Antibody Fv edits against a Streptomyces NERD domain-containing protein

The target is a NERD domain-containing protein from Streptomyces, possibly a single domain of it: MRDTGDLSARRAGDAVRRKLIELEPNPLKRAIDRRRPKSDLWSWSSGLAGEQFTGKRLNRLRRHGWYVLHALQWPTGTDVDHLAIGPAGVFSINSKRHKDKKVWYGDRAITVNGRSTPHIAASLAEARRVSDLLSRRCGIAIPVRPVIAVIDAAKVTVKNANPPVLVVEAPEIGRLLSGLTPSLDRDLMTRVYEVARREETWLSPR

The starting Fv, with its heavy (H:) and light (L:) chains each numbered sequentially and unprefixed residues belonging to the target: VH: QVQLQQPGAEVVKPGASVRLSCKASGYTFTNYFMNWVKQRPGQGLEWIGNIYAENGWTNHNEKFKSKATLTADTSSSTAYMQLSSLTSDDSAVYYCARDNSYKSFKYYWGQGTTLTVSS VL: DVQMTQSPASLSVSVGETVTITCRASENIFKFLAWYQQKQGKSPQLLVYAASKLAAGVPSRFSGSGSGTQYSLKINSLQSEDFGSYYCQHFLMPPFTFGSGTKLEIK

Co-folded model of the target and the binder:
Amino acid sequence: MRDTGDLSARRAGDAVRRKLIELEPNPLKRAIDRRRPKSDLWSWSSGLAGEQFTGKRLNRLRRHGWYVLHALQWPTGTDVDHLAIGPAGVFSINSKRHKDKKVWYGDRAITVNGRSTPHIAASLAEARRVSDLLSRRCGIAIPVRPVIAVIDAAKVTVKNANPPVLVVEAPEIGRLLSGLTPSLDRDLMTRVYEVARREETWLSPR
Amino acid sequence: QVQLQQPGAEVVKPGASVRLSCKASGYTFTNYFMNWVKQRPGQGLEWIGNIYAENGWTNHNEKFKSKATLTADTSSSTAYMQLSSLTSDDSAVYYCARDNSYKSFKYYWGQGTTLTVSS
Amino acid sequence: DVQMTQSPASLSVSVGETVTITCRASENIFKFLAWYQQKQGKSPQLLVYAASKLAAGVPSRFSGSGSGTQYSLKINSLQSEDFGSYYCQHFLMPPFTFGSGTKLEIK
């Protein structure tokens, strides 16, 4: 996306869409391969749909005083699906599609059909990196809280009483975030947003 | 309440180094950046840099990057600025100031340390 | 880096008059600007933050305004205790540079 250094124009899934084009530049072949369950493009397309669903839910928060950014990309090529900045704080949000699977969140791990996942550690590490970046670029401490939006799971069970990572079914993410206790005033929300929306903020050296 | 304690004066010789201190109280030291500001006699304010006490991250005005080294000691809640290779141009008042936190809009200034570099 | 251009460098005015001090930023700073008053021999004191919000205990004769690259501090009905130096500072991103200052002298 060529948005003159302003990331607010990026749409949910833009980073994944660019990856799909990179994997298969031919648009007809890409469309066909995205429907083949064993293909790399099918796997990426499933992630794209999940990210877009969550993004639509998050976009609704904008009318309730939230700022939302999508498809934020590190220089390494990995991305942060969404950043939400609102009265309750700053959140790094990623979608995980676990169609027809049982998602269980215990004290140490999130499991999917009984298999342990790296979701907690990965989400905490990403939130830490985002927090480090924003704090340095804003020149003020900016905590970031990680959220996993679960898409199409058969069941999501959260047993952790004080979860370090918020886990929610994607249709409910707006309600979850809007229901959290306000802790951030509008000036700080705007300051974080104006820094985070700049493409140069996400470039490592500075 | 919030207090930033700075020594009133320091006198040093050209070519030496000095370490200026800013002892903080009345808040959680590791939750905030500490800023340093220079003011030469009869001159305006210059932002030198800041340090995040939690992890030691710094930002500098490029003008001061080789002159000033910022550190913090969390066990004593004290921020330090070391100024090296002192010249008469370094004679100034140096303030520490706590900036806004994520949850606070109050700006607190120390009283300043007057540094005199005398030959 | 954001550069702050402050004017005027000095003013000589009478008690009761209205003064306006301006700061121009080299790029949009989205109202992340503070105004300070500094009396001789004292630390700077916050007057205005977020371009227009008055700090606690600051008299209502002080007001800040502006957006984008241009900002102003206005002092209505100047009082004798208002003399001193005034500085703007931006808070968008480090370095948090100051304006060059305005010395306000009461005639």
């Amino acid at each position: 996306m060529r948005d003159t250094g302003d990331l607010s124009a990026r749409r949910a899934g833009d980073a994944v869409r660019r990856k799909l084009i990179e994997l298969e530049p031919n648009p007809l072949k890409r469309a066909i391969d995205r429907r083949r369950p064993k293909s790399d493009l099918w796997s990426w397309s499933s992630g794209l749909a999940g990210e877009q669903f969550t993004g639509k839910r998050l976009n609704r928060l904008r009318r309730h005083g939230w700022y939302v950014l999508h498809a934020l990309q590190w220089p390494t090529g990995t991305d942060v699906d969404h950043l939400a900045i609102g009265p309750a704080g700053v959140f790094s949000i990623n979608s995980k599609r676990h169609k027809d699977k049982k998602v269980w969140y215990g004290d140490r791990a999130i499991t999917v059909n009984g298999r342990s996942t790296p979701h907690i550690a990965a989400s905490l590490a990403e939130a830490r990196r985002v927090s480090d970046l924003l704090s340095r670029r804003c020149g003020i401490a900016i905590p970031v809280r990680p959220v996993i939006a679960v898409i199409d799971a058969a069941k999501v069970t959260v047993k952790n009483a004080n979860p370090p990572v918020l886990v929610v079914e994607a249709p409910e993410i707006g309600r979850l975030l809007s229901g959290l206790t306000p802790s951030l005033d509008r000036d700080l929300m705007t300051r974080v947003y104006e820094v985070a929306r700049r493409e140069e903020t996400w470039l490592s050296p500075r | 309440q919030v207090q930033l304690q700075q020594p009133g004066a320091e006198v040093v010789k050209p070519g030496a180094s000095v370490r200026l201190s800013c002892k903080a109280s009345g808040y959680t030291f590791t939750n905030y950046f500490m800023n340093w500001v220079k003011q030469r006699p009869g001159q305006g304010l210059e932002w030198i840099g800041n340090i995040y006490a939690e992890n030691g991250w710094t930002n500098h005005n490029e003008k001061f990057k080789s002159k000033a080294t910022l550190t913090a000691d969390t066990s004593s809640s004290t921020a330090y600025m070391q100024l090296s290779s002192l010249t008469s141009d370094d004679s100034a008042v140096y303030y520490c100031a706590r900036d806004n936190s994520y949850k606070s809009f109050k700006y607190y200034w120390g009283q300043g340390t007057t540094l005199t570099v005398s030959s | 880096d954001v550069q702050m251009t402050q004017s005027p460098a000095s003013l000589s005015v009478s008690v009761g008059e209205t003064v306006t001090i301006t700061c121009r930023a080299s790029e949009n700073i989205f109202k992340f600007l503070a105004w300070y008053q500094q009396k001789q021999g004292k630390s700077p004191q916050l007057l205005v933050y977020a371009a227009s919000k008055l700090a606690a205990g600051v008299p209502s004769r002080f007001s800040g305004s502006g957006s984008g690259t241009q900002y102003s501090l206005k002092i209505n009905s100047l009082q004798s205790e208002d003399f001193g130096s005034y500085y703007c500072q931006h808070f968008l991103m480090p370095p948090f540079t100051f304006g060059s200052g305005t010395k306000l002298e009461i005639k």

No experiments stand behind the structures or binding outcomes here; all are predictions.

1. L:A50→P in CDR-L2 left predicted binding about the same as for the starting design, which served as the reference. Alanine had only grazed target D187, whereas the proline ring rested against it. However, the salt bridge from L:K53 to D187 disappeared, as did the contact between L:M93 and target R137. The closer fit may have been offset by those losses, and the edit was not kept.

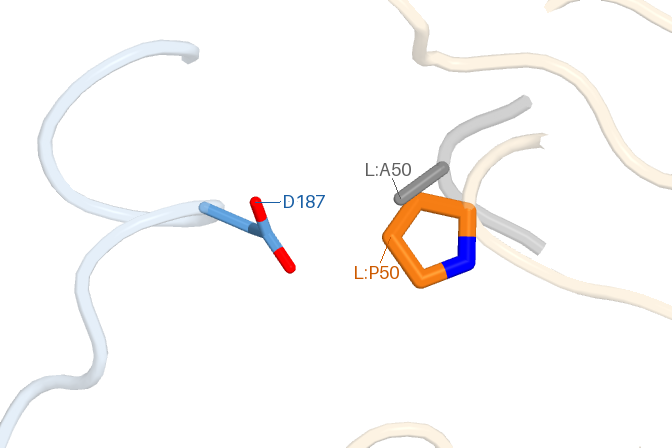
L:A50→P beside target D187, with the old side chain in gray, the new one in orange and target residues in blue. The close-ups each come from a single predicted structure, whose polar contacts are dashed; the description keeps to bonds found in a majority of the models.

2. H:D99→Y in CDR-H3 was predicted to boost binding. The aspartate had made only glancing contact with target G139 and I140, and the tyrosine made no persistent contact with the target, so the contacts did not explain the gain. Possibly it helped to remove a charge from beside an uncharged target loop, or the ring supported the shape of CDR-H3. This design became the reference.

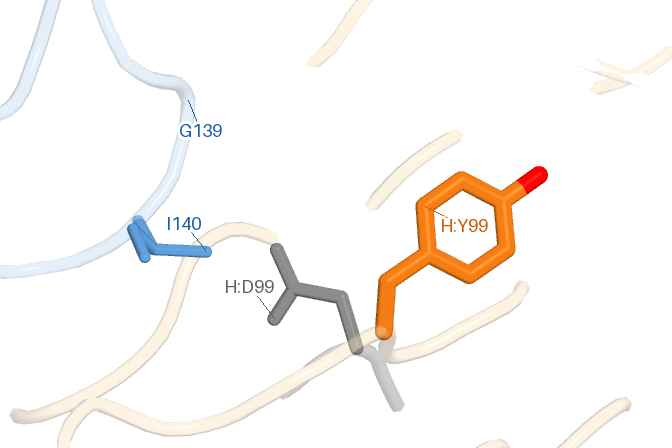
H:D99→Y with target G139 and I140.

3. With H:Y102→F, also in CDR-H3, the Fv was about as likely to bind as the reference, by the model. Tyrosine had lain against target I142, P143 and L184. Phenylalanine kept P143 and L184 but let go of I142, and elsewhere H:N55 lost its hydrogen bond to target D132. The hydroxyl seemed dispensable on this nonpolar patch, but removing it brought no advantage, so tyrosine stayed.

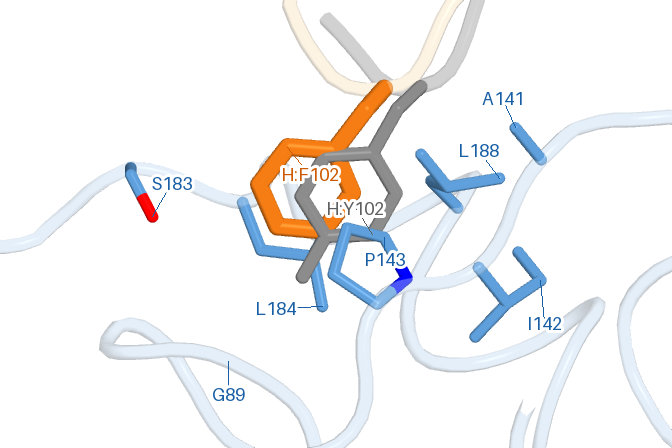
H:Y102→F with nearby target residues, including I142, P143 and L184.

4. H:W57→Q in CDR-H2 made the Fv more likely to bind, by the model. Tryptophan had leaned on D132 and R136, both in a target helix. Glutamine retained those contacts and added a hydrogen bond to the D132 backbone. A smaller, polar side chain probably suited this charged surface better than a bulky indole, though the new bond was not necessarily the cause. The edit joined H:Y99 in the reference.

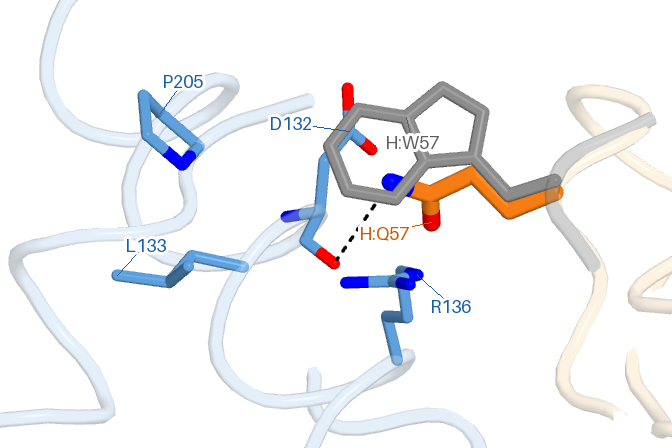
H:W57→Q with target D132, L133, R136 and P205.

5. H:F33→N in CDR-H1 was predicted to diminish binding sharply. The phenylalanine had covered target S135, G139 and I140, where a helix gives way to a loop. With asparagine, the complex could not be modelled with confidence, so there were no reliable new contacts to compare. Glycine leaves the backbone exposed for a flat ring to lie on, and a short polar amide probably could not fill that role. The reference kept H:F33.

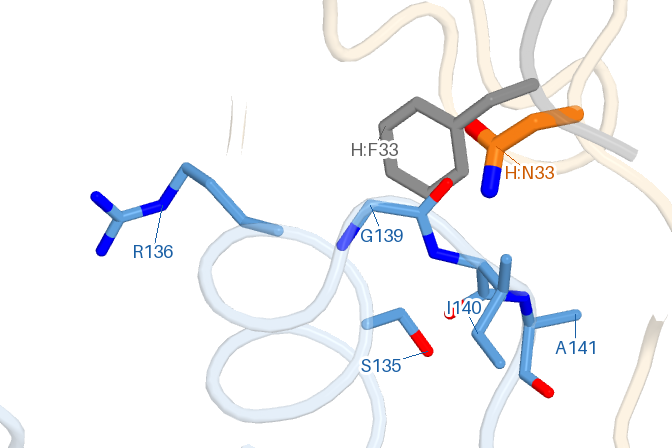
H:F33→N with the target stretch that includes S135, G139 and I140.

6. H:N100→D in CDR-H3 made little difference to predicted binding. Asparagine had just brushed target I140, L188 and R191, while aspartate formed a salt bridge with R191. Pairing opposite charges has a cost, since both must shed water, and that may have cancelled the benefit so close to nonpolar residues. The edit was dropped.

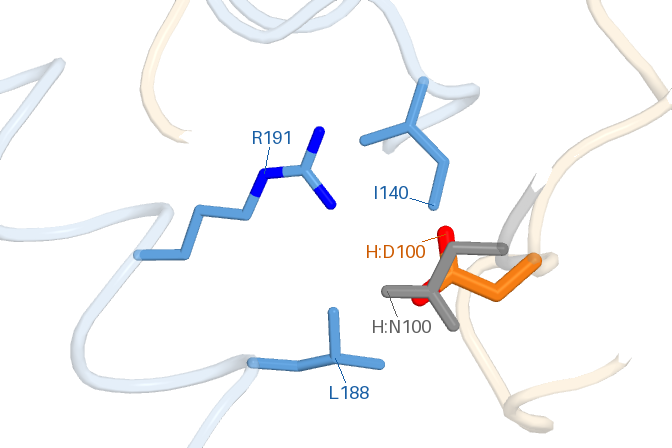
H:N100→D with target I140, L188 and R191.

7. After H:F105→Q in CDR-H3, predicted binding stayed roughly level. The ring had sat against target D185, and the glutamine hydrogen-bonded to the same residue. An amide is a natural partner for a carboxylate, but here the polar contact appeared to be worth about as much as the packing it replaced. The reference was unchanged.

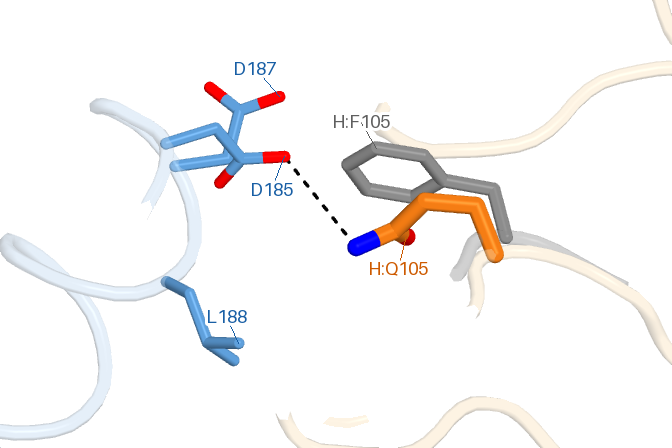
H:F105→Q with target D185, D187 and L188.

8. For L:F32→Q in CDR-L1, the prediction was a boost in binding. Phenylalanine had pressed against D187, T190 and R191 along a target helix. Glutamine gave up T190, stayed against R191 and hydrogen-bonded to the D187 backbone. As in round 4, an aromatic residue had been facing charged helical residues, and a flexible amide was plausibly the better match. L:Q32 was carried forward in the new reference.

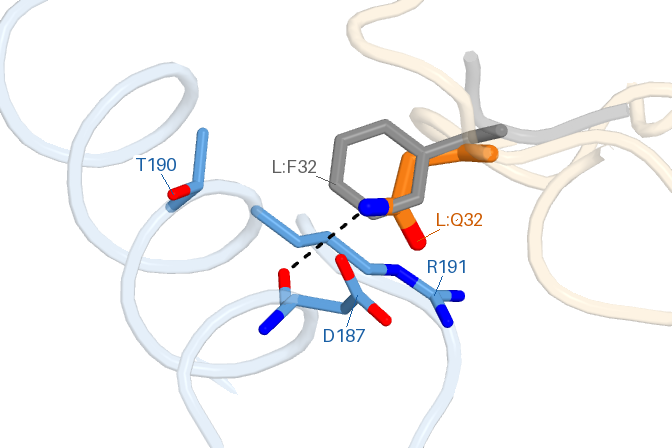
L:F32→Q with target D187, T190 and R191.

9. H:S104→G in CDR-H3 was predicted neither to boost nor to diminish binding appreciably. Neither serine nor glycine made lasting contact with the target. The neighbouring H:F105 did gain a contact with target L188, perhaps because glycine let the loop settle differently. That was not enough to displace the reference.

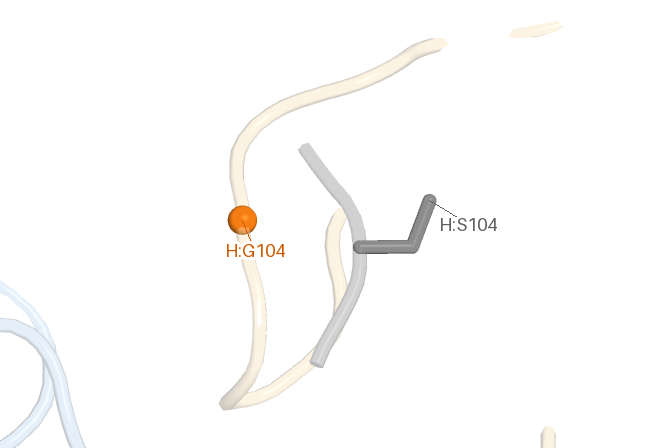
H:S104→G, with no target residue close enough to be drawn.

10. H:Q57→T in CDR-H2 gave an Fv about as likely to bind as the reference, by the model. Threonine still touched target R136 but lost both the packing and the backbone hydrogen bond at D132. H:N55 also lost its bond to D132, and H:Y52 came away from target S135. Since these losses cost so little, the gain in round 4 may have owed more to removing tryptophan than to glutamine's hydrogen bond. Glutamine was retained.

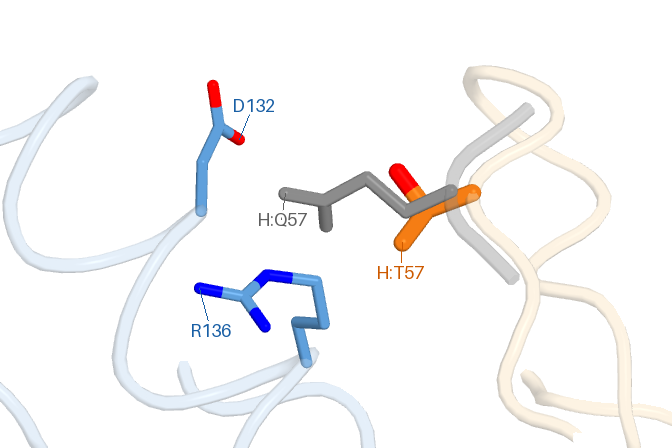
H:Q57→T with target D132 and R136.

11. H:Y102→Q in CDR-H3 barely moved predicted binding. Like tyrosine, glutamine lay against target P143 and L184, and it also reached L188. Elsewhere, the backbone of H:T58 gained a hydrogen bond to target R136. The patch apparently did not require a ring, perhaps because glutamine's methylene groups could supply enough packing. The edit was not adopted.

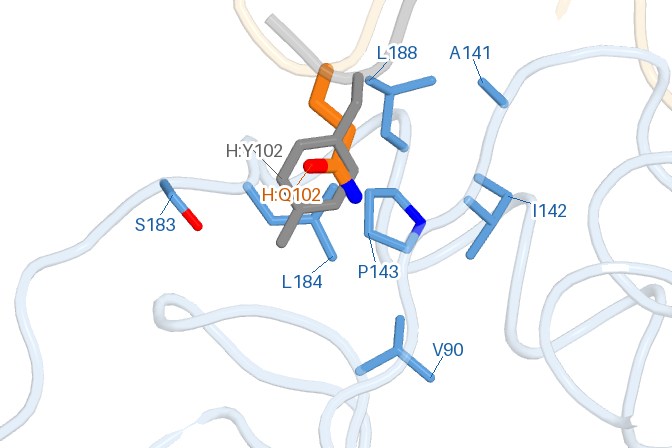
H:Y102→Q with nearby target residues, including P143, L184 and L188.

12. H:Y52→N in CDR-H2 left the Fv neither clearly more nor less likely to bind, by the model. Tyrosine had contacted target S135 and A141, whereas the shorter asparagine scarcely reached S135. Meanwhile, H:F33 picked up A141 and H:N50 hydrogen-bonded to the backbone of target G139. These neighbours may have made up for the missing ring, in contrast to the same substitution at H:F33. The reference stood.

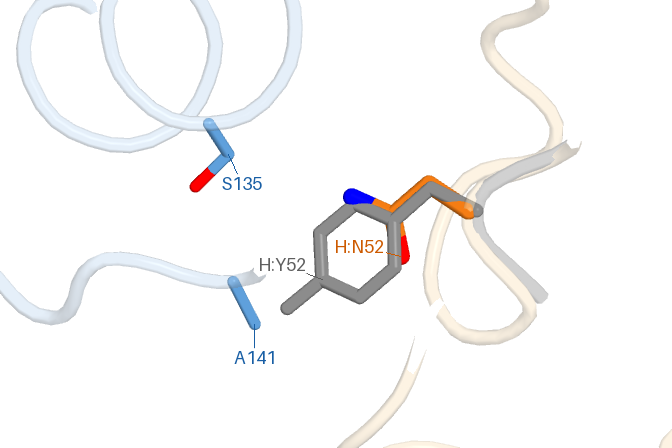
H:Y52→N with target S135 and A141.

13. Predicted binding was much the same with H:Y102→W in CDR-H3. The indole kept tyrosine's contacts with target P143 and L184 and extended to G89, V90 and I142. In addition, H:F105 met target L188 and the H:T58 backbone bonded to R136. The wider footprint brought no clear gain, which suggested that this site accepted side chains of quite different sizes without rewarding bulk. Tyrosine again remained.

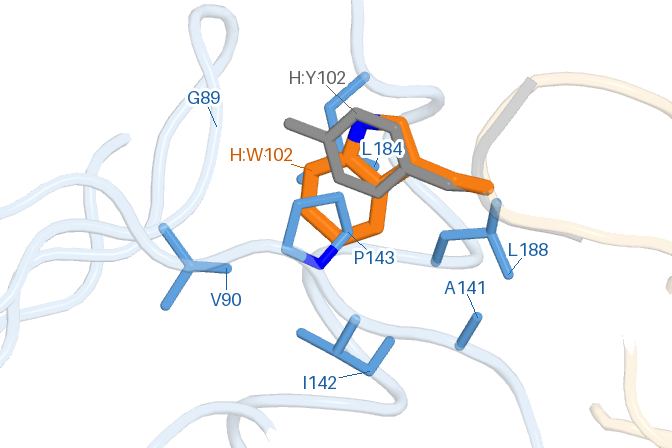
H:Y102→W with nearby target residues, including G89, V90, I142, P143 and L184.

14. L:F91→D in CDR-L3 had no clear effect on predicted binding. Both residues hydrogen-bonded to target R191 through their own backbone, which probably explained why such a different side chain was tolerated. The aspartate formed no salt bridge with R191, although L:K53 gained one with target D185. The edit was set aside.

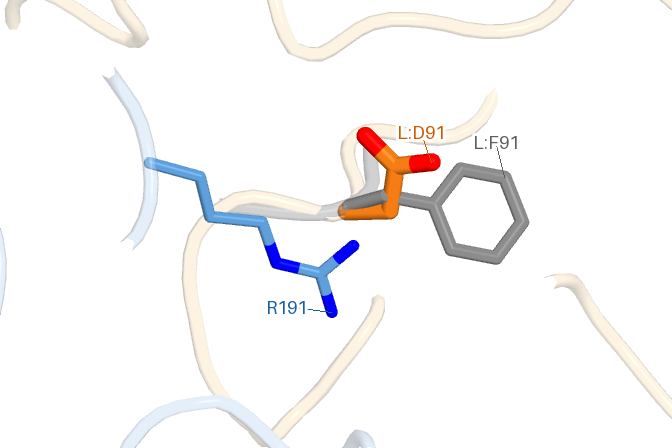
L:F91→D with target R191.

15. By the model, H:Y52→F in CDR-H2 left the likelihood of binding about where it was. Without the hydroxyl, the ring stayed on target A141 but lost S135, and H:E54 gained a salt bridge with target R128. Together with round 12, this suggested that neither the hydroxyl nor the ring was essential here. The reference kept its tyrosine.

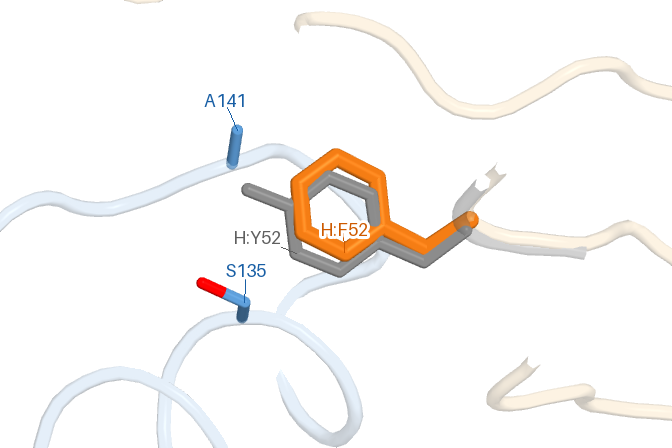
H:Y52→F with target S135 and A141.

16. L:L92→N in CDR-L3 made the Fv far less likely to bind, by the model. Leucine had hydrogen-bonded to target R191 through its backbone, and the asparagine variant yielded no trustworthy bound structure. That contact alone did not explain the drop, since asparagine has the same backbone groups. The leucine side chain may have helped hold the loop in position against R191. The edit was discarded.

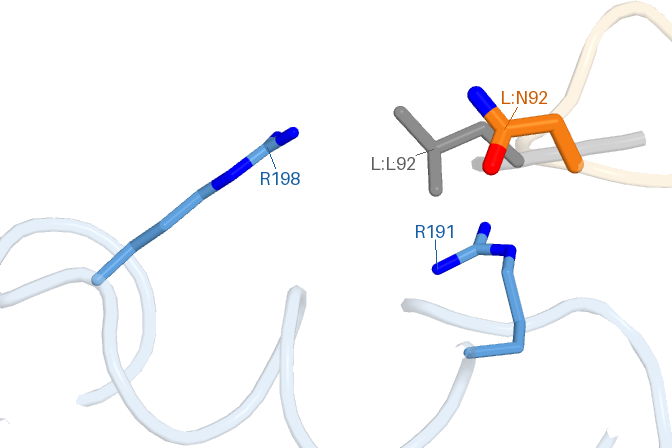
L:L92→N with target R191 and R198.

17. L:A50→S in CDR-L2 was close to neutral for predicted binding. Alanine by now sat against target D187, and serine did the same without hydrogen-bonding to it. L:K53 gained a salt bridge with target D185, and the H:T58 backbone bonded to R136. As with proline, a compact replacement seemed to fit without offering an advantage, and alanine stayed.

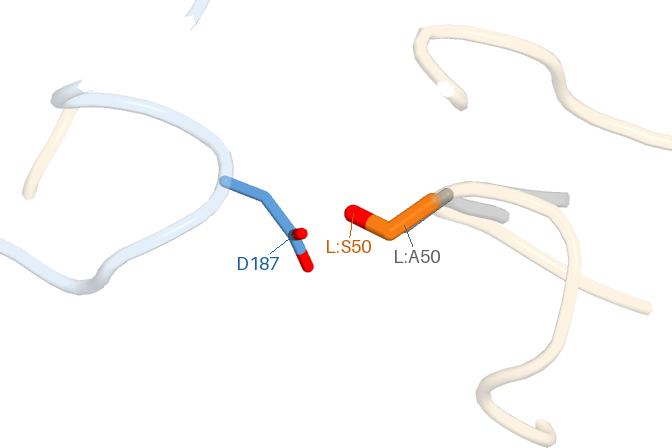
L:A50→S with target D187.

The best design overall was the reference from round 8, carrying H:D99→Y, H:W57→Q and L:F32→Q. It was far more likely to bind than the starting Fv, by the model, and its interface was predicted with confidence.

Its sequence was: VH: QVQLQQPGAEVVKPGASVRLSCKASGYTFTNYFMNWVKQRPGQGLEWIGNIYAENGQTNHNEKFKSKATLTADTSSSTAYMQLSSLTSDDSAVYYCARYNSYKSFKYYWGQGTTLTVSS VL: DVQMTQSPASLSVSVGETVTITCRASENIFKQLAWYQQKQGKSPQLLVYAASKLAAGVPSRFSGSGSGTQYSLKINSLQSEDFGSYYCQHFLMPPFTFGSGTKLEIK

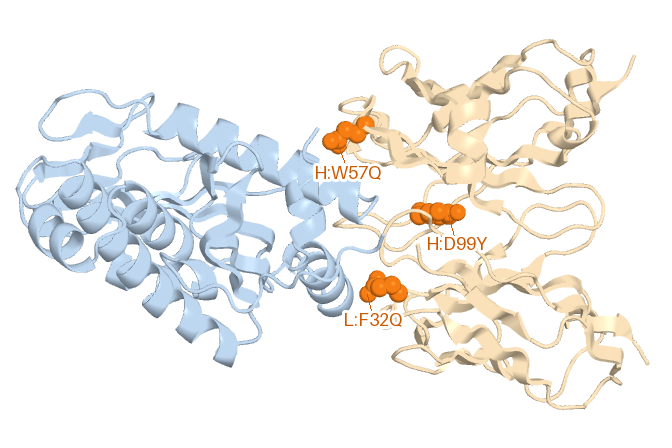
The final complex, with the target in pale blue, the binder in pale orange and side chains that differ from the start as orange spheres.

For this target, the predictions favored keeping the aromatic H:F33 over S135, G139 and I140, and the leucine at L:92, whose backbone bonded to R191 alongside that of L:F91. Asparagine at H:33 or L:92 was the clearest thing to avoid. On the charged helices, they favored polar side chains over the original aromatics: glutamine or threonine at H:57 by R136, and glutamine at L:32 by D187 and R191. At H:99 they preferred tyrosine to aspartate, despite its lack of steady target contact.

The modelled interface also included salt bridges from L:E27 to R198 and L:K53 to D187, hydrogen bonds from H:N55 to D132 and H:N59 to the R136 backbone, and nonpolar packing by L:F30, L:M93, L:P94 and L:F96, though none of these binder residues was edited. H:102 accepted rings or glutamine against P143 and L184, and H:52, H:100, H:104, H:105, L:50 and L:91 tolerated the replacements tried. At those positions, extra bulk, hydrogen bonds or salt bridges did not by themselves boost predicted binding.